User: A tyrosine sits among acidic side chains on one helix of this target, a nucleotide binding protein. How does a 63-residue minibinder meet that surface?

The target sequence is MTDPETDAPAADDGPVVVLLDVLPNGRPDDDRPQYRKSPVAYGLGTDAFRLYELTLDEEADVSVSHRLALDGPAVGRYREVSFDDLTRNAAAEIEYAVEDIVEGDEKRFVDFYNEAGPITLRLHQLNLLPGIGKQLRNKVLDERKRGPFESFEEVSERVTGLHHPREVLVERIVEEIHEEDLKYRRFVGYEE

The starting binder is MNPDFQAFKEYTSGLQSKAAGIARLEALIARYEARRAKDPKGLSPKKESKLEAFKELLAELKQ

Reply: That tyrosine is the target's Tyr96, and binder residues Phe8, Leu28 and Phe54, one from each helix, rest against it. Nearby, binder arginines and lysines pair with the target's Glu93, Glu95, Glu99 and Asp100. All structures and binding outcomes here are computed predictions, not measurements. Each step is compared with the reference, the best design so far.

User: Binder Leu28, on helix 2, touches target Tyr96. Would L28F strengthen the predicted grip?

Reply: No, the modelled grip weakens, so leucine stays. Phe28 still meets Tyr96, and the contacts alone don't explain the loss.

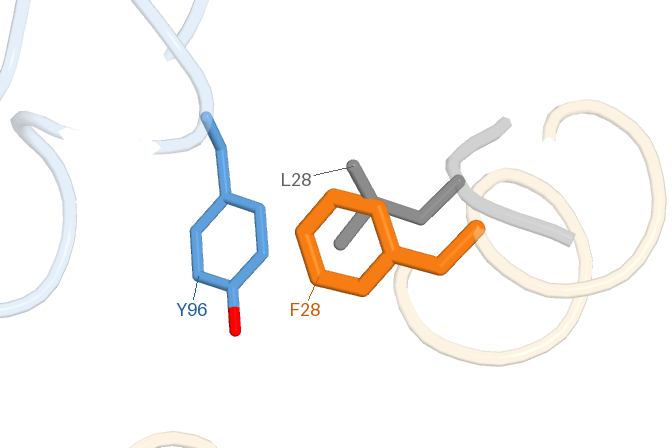
L28F beside target Tyr96, with the old side chain gray, the new one orange and the target residue blue. Each close-up shows one of several predicted models, with close polar atoms joined by dashes; some don't hold up in repeat predictions, and the text doesn't count them.

User: Binder Arg24, also on helix 2, forms a salt bridge with target Glu93. If the reference acquires R24I, which way does predicted binding move?

Reply: Far downward, most likely, and the change is dropped. The binder can no longer be placed reliably, perhaps because isoleucine cannot donate a hydrogen bond to Glu93.

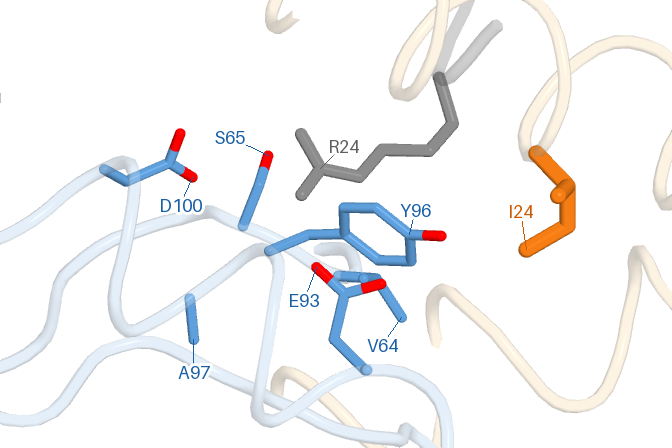
R24I laid onto the reference pose, near target Val64, Glu93 and Tyr96.

User: Binder Tyr11, on helix 1, hydrogen-bonds to target Glu93. What would you expect from Y11N?

Reply: Expect weaker binding, so the reference stands. The binder's position becomes uncertain. Asparagine can donate hydrogen bonds, but it may be too short to reach Glu93.

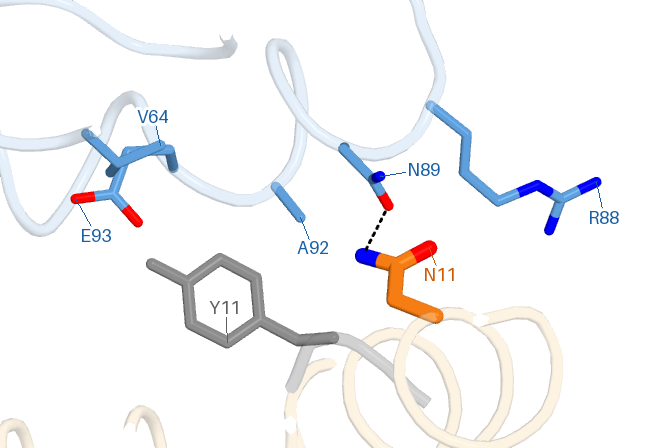
Y11N near target Asn89, Ala92 and Glu93.

User: Binder Lys47, on helix 3, forms salt bridges with target Glu95 and Glu99 and leans on Glu167. Would K47D tighten the modelled hold?

Reply: No, predicted binding stays roughly where it is, and lysine remains. Asp47 faces the like charges of Glu99 and Glu167 but pairs with target Arg166, which may compensate. Binder Lys41 also loses its contacts with target Ser156 and His163.

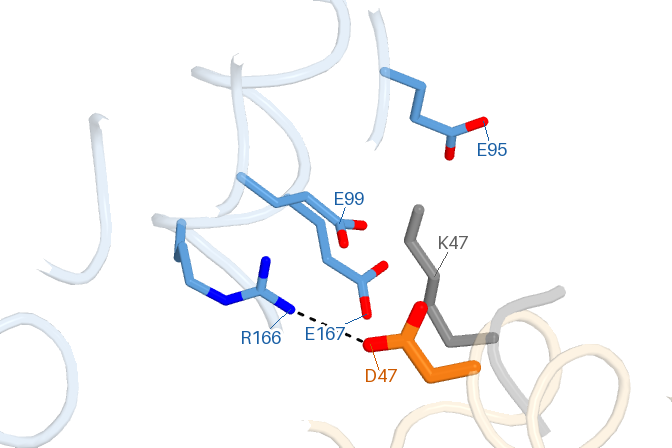
K47D among target Glu95, Glu99, Arg166 and Glu167.

User: Binder Ala34, on helix 2, has no lasting contact with the target. Where would A34K move predicted binding?

Reply: Probably nowhere, and the change is not kept. Lys34 finds no steady partner either, so its charge seems to go unused.

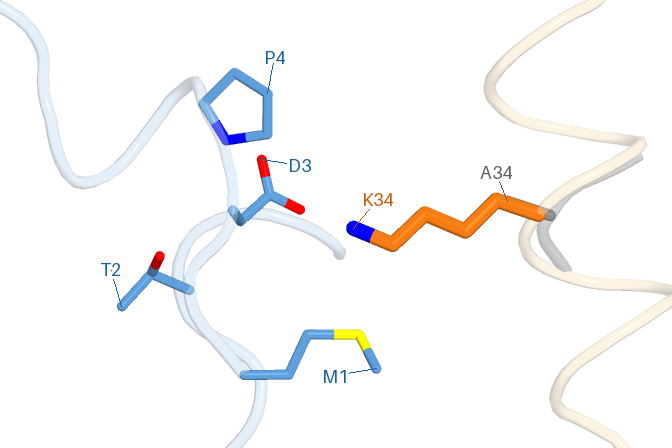
A34K with target Met1, Thr2, Asp3 and Pro4.

User: Binder Tyr11 has its hydrogen bond to target Glu93. What should I expect from Y11F?

Reply: Expect weaker binding, leaving the reference as it is. Phe11 lies against target Ala92 and Glu93 but lacks the hydroxyl. Packing apparently cannot replace the hydrogen bond.

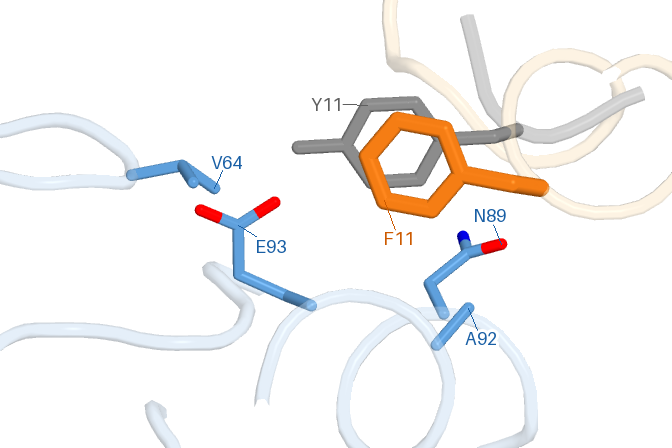
Y11F beside target Asn89, Ala92 and Glu93.

User: Binder Lys41, in a loop, hydrogen-bonds to the backbone of target Ser156 and rests on that residue and His163. Would K41Q improve the predicted grip?

Reply: No, computed binding is about the same, so lysine stays. Gln41 touches His163 and hydrogen-bonds to it, plausibly an even trade of polar contacts.

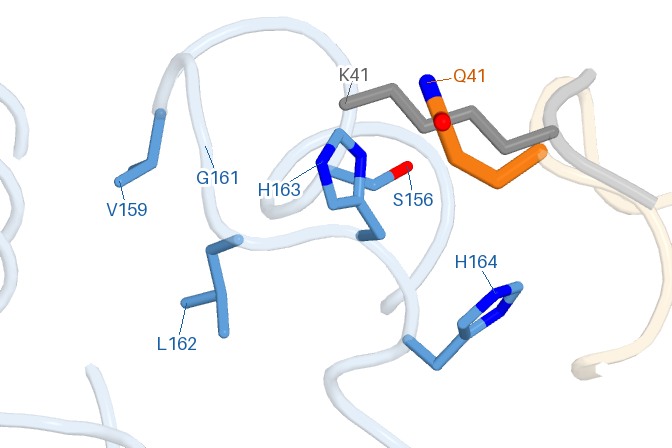
K41Q near target Ser156, His163 and His164.

User: Suppose the reference acquires Y11H, replacing the binder tyrosine that bonds to target Glu93. Which way does predicted binding go?

Reply: Upward, most likely, and this becomes the reference. His11 hydrogen-bonds to target Asn89 and Glu93 while nestling against them and Ala92. Its compact polar ring seems to combine bonding and packing better than tyrosine, phenylalanine or asparagine.

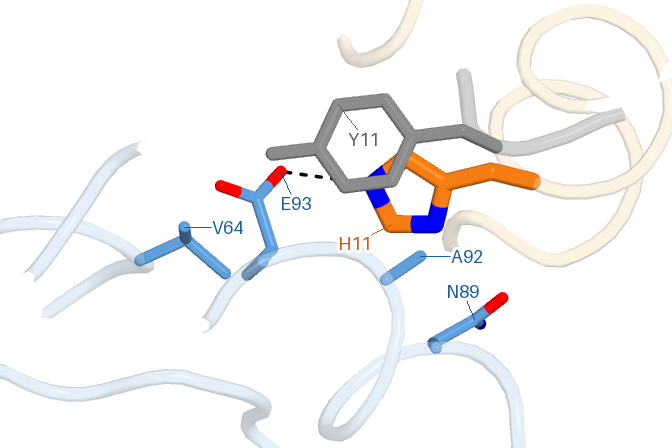
Y11H with target Asn89, Ala92 and Glu93.

User: Binder His11 now engages target Asn89, Ala92 and Glu93. What would you expect from H11I?

Reply: Expect weaker binding, so histidine is retained. Ile11 touches target Ala92 and Tyr96 without hydrogen bonding, and the backbone of binder Gly14 loses its bond to Asn89. This again suggests that a purely hydrophobic side chain suits the spot poorly.

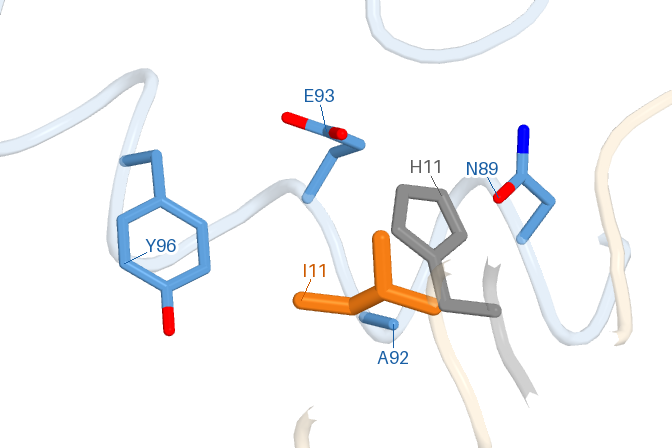
H11I near target Asn89, Ala92, Glu93 and Tyr96.

User: Binder Phe8, on helix 1, sits against target Tyr96. Would F8N strengthen the modelled grip?

Reply: No, the predicted grip is far weaker, and the change is discarded. No dependable bound arrangement emerges. Small, polar asparagine probably strips away hydrophobic cover from the Tyr96 ring.

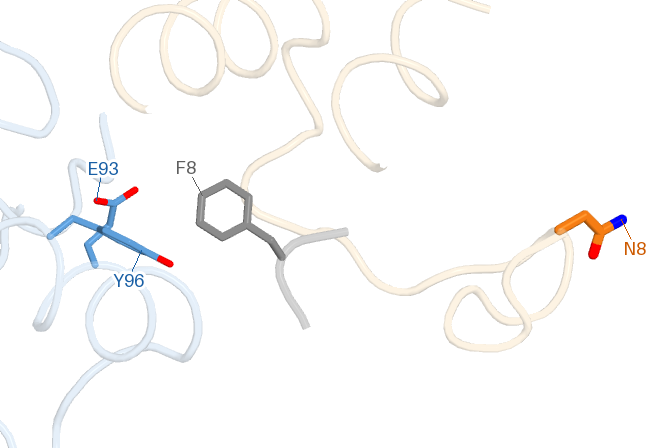
F8N laid onto the reference pose, beside target Glu93 and Tyr96.

User: In the reference, binder Arg24 pairs with target Glu93 and also touches Val64. Where would R24E take predicted binding?

Reply: Steeply downward, most likely, so the reference holds. How the binder would sit is unclear. Glutamate puts a negative charge where a donor faces Glu93, presumably turning attraction into repulsion.

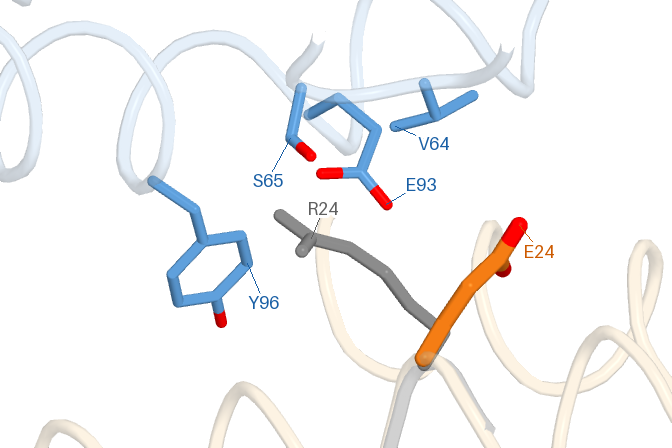
R24E laid onto the reference pose, near target Val64, Glu93 and Tyr96.

User: What would you expect from F8M, at the binder phenylalanine that contacts target Tyr96?

Reply: Expect stronger binding, probably, and F8M joins Y11H in the reference. Met8 also rests on Tyr96, so no new partner explains the gain. Methionine stays hydrophobic, unlike asparagine, and its flexibility may allow a closer fit.

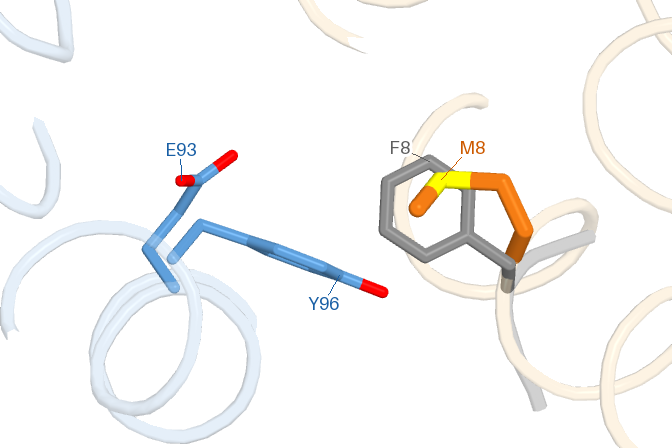
F8M beside target Glu93 and Tyr96.

User: Binder Lys50, on helix 3, makes a salt bridge with target Glu95. Would K50W firm up the predicted hold?

Reply: No, the modelled hold weakens, and lysine stays. Trp50 lies against Glu95 and Tyr96, while binder Lys46 picks up a bridge to Glu95. However, binder Arg31 and Tyr32 lose their polar links to target Glu99, and binder Lys47 slips off Glu167. The bulky ring may unsettle the surrounding network.

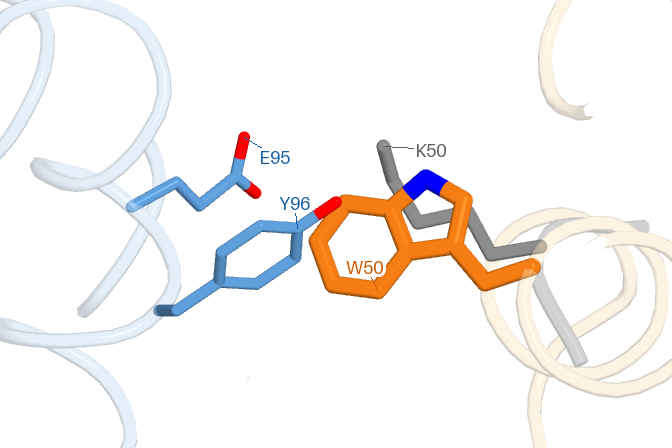
K50W next to target Glu95 and Tyr96.

User: Binder Arg24 still touches target Val64 and pairs with Glu93. With R24Y, which direction does predicted binding take?

Reply: Upward, most likely, and R24Y is carried into the reference. Tyr24 hydrogen-bonds to Glu93 and presses against it. Elsewhere, binder Lys38 gains a salt bridge with target Glu106, though it also nears the positive Arg166. Given the isoleucine and glutamate results, position 24 seems to need a donor that reaches Glu93, with positive charge optional.

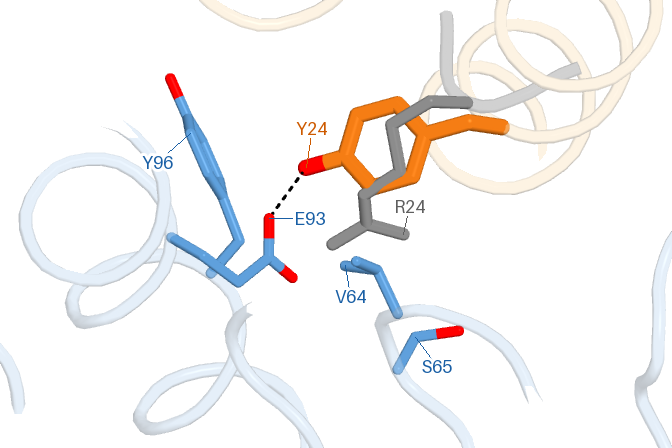
R24Y among target Val64, Ser65, Glu93 and Tyr96.

User: Binder Phe5, on helix 1, makes no consistent target contact. What should I expect from F5Y?

Reply: Expect roughly unchanged binding, so phenylalanine remains. Tyr5 is similarly unengaged, and its hydroxyl appears to have no target partner.

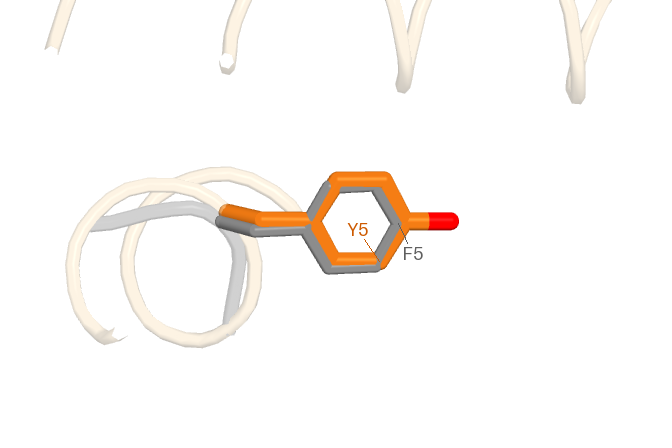
F5Y, with no target residue close enough to draw.

User: Binder Lys47 still bridges to target Glu95 and Glu99 and touches Glu167. Would K47E strengthen the computed grip?

Reply: No, predicted binding stays about level, and lysine is kept. Glu47 pairs with target Arg166 but sits near the negative Glu167. Binder Lys41 loses its bond to target Ser156, while like-charge encounters ease between binder Lys38 and target Arg166, and between binder Asp39 and target Glu153. As with aspartate, gains and losses may cancel.

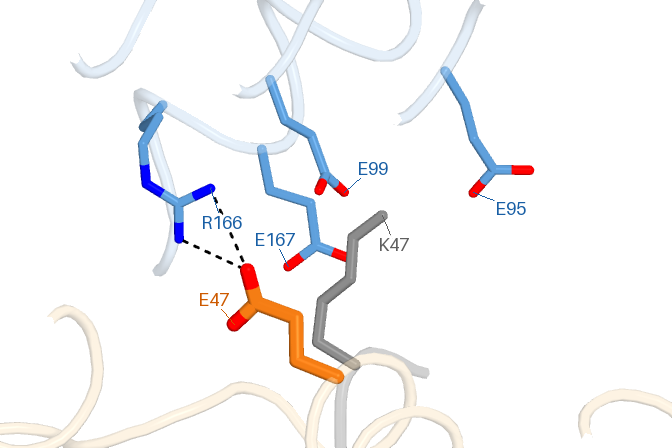
K47E among target Glu95, Glu99, Arg166 and Glu167.

User: Binder Ser49, on helix 3, has no regular partner on the target. Where would S49L move predicted binding?

Reply: It probably stays flat, and serine remains. Leu49 makes no persistent contact either, so its hydrophobic surface likely adds nothing to the interface.

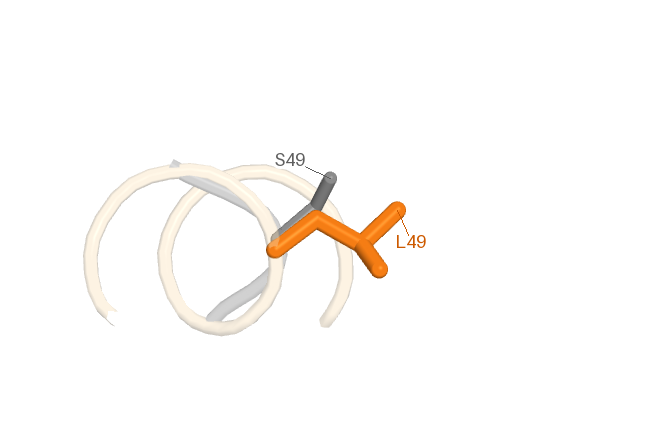
S49L, with no target residue near enough to show.

User: Binder Asp4, on helix 1, lacks a stable target contact. What would you expect from D4Y?

Reply: Expect much the same binding, so the reference is unchanged. Tyr4 also forms no steady contact, apparently lying too far from the target.

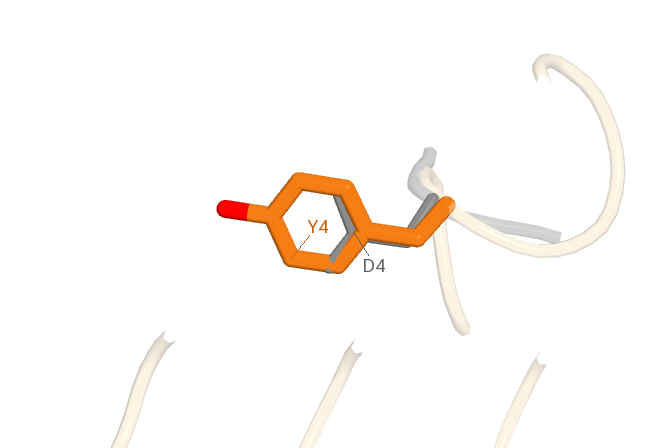
D4Y, with no target residue within drawing range.

User: Which design comes out best overall?

Reply: The one carrying F8M+Y11H+R24Y. It is predicted to bind far better than the start, and its interface is modelled with confidence.

Its sequence is MNPDFQAMKEHTSGLQSKAAGIAYLEALIARYEARRAKDPKGLSPKKESKLEAFKELLAELKQ

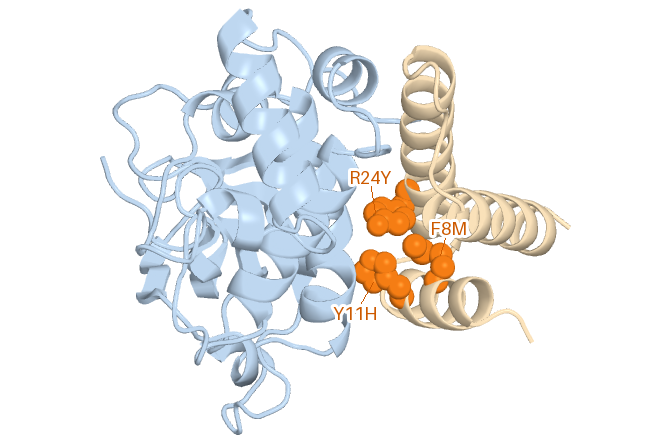
The whole final complex, with the target pale blue, the binder pale orange and the side chains of F8M+Y11H+R24Y as orange spheres.

User: What does this target want from a binder?

Reply: The predictions favor hydrophobic cover for target Tyr96 alongside hydrogen bonds to target Glu93. Binder Met8, Leu28 and Phe54 supply the cover, with methionine preferred to phenylalanine at 8 and leucine preferred to it at 28. Binder His11 and Tyr24 serve Glu93, each with a ring that both packs and hydrogen-bonds.

Around that core, the modelled binder meets the acidic surface with Lys50 at target Glu95, Tyr32 at Glu99, and Arg31 and Arg35 at Glu103, although only Lys50 among these is probed by a change. Binder position 47, between acidic residues and target Arg166, tolerates either charge, and position 41 accepts glutamine. The changes at 4, 5, 34 and 49, which lack steady contacts, leave predicted binding about the same.

The predictions disfavor a small polar residue at 8, a short or purely hydrophobic one at 11, a nonpolar or acidic one at 24, and a bulky aromatic at 28 or 50. The largest predicted losses come from giving up the hydrophobic side chain at 8 or the hydrogen-bond donor at 24.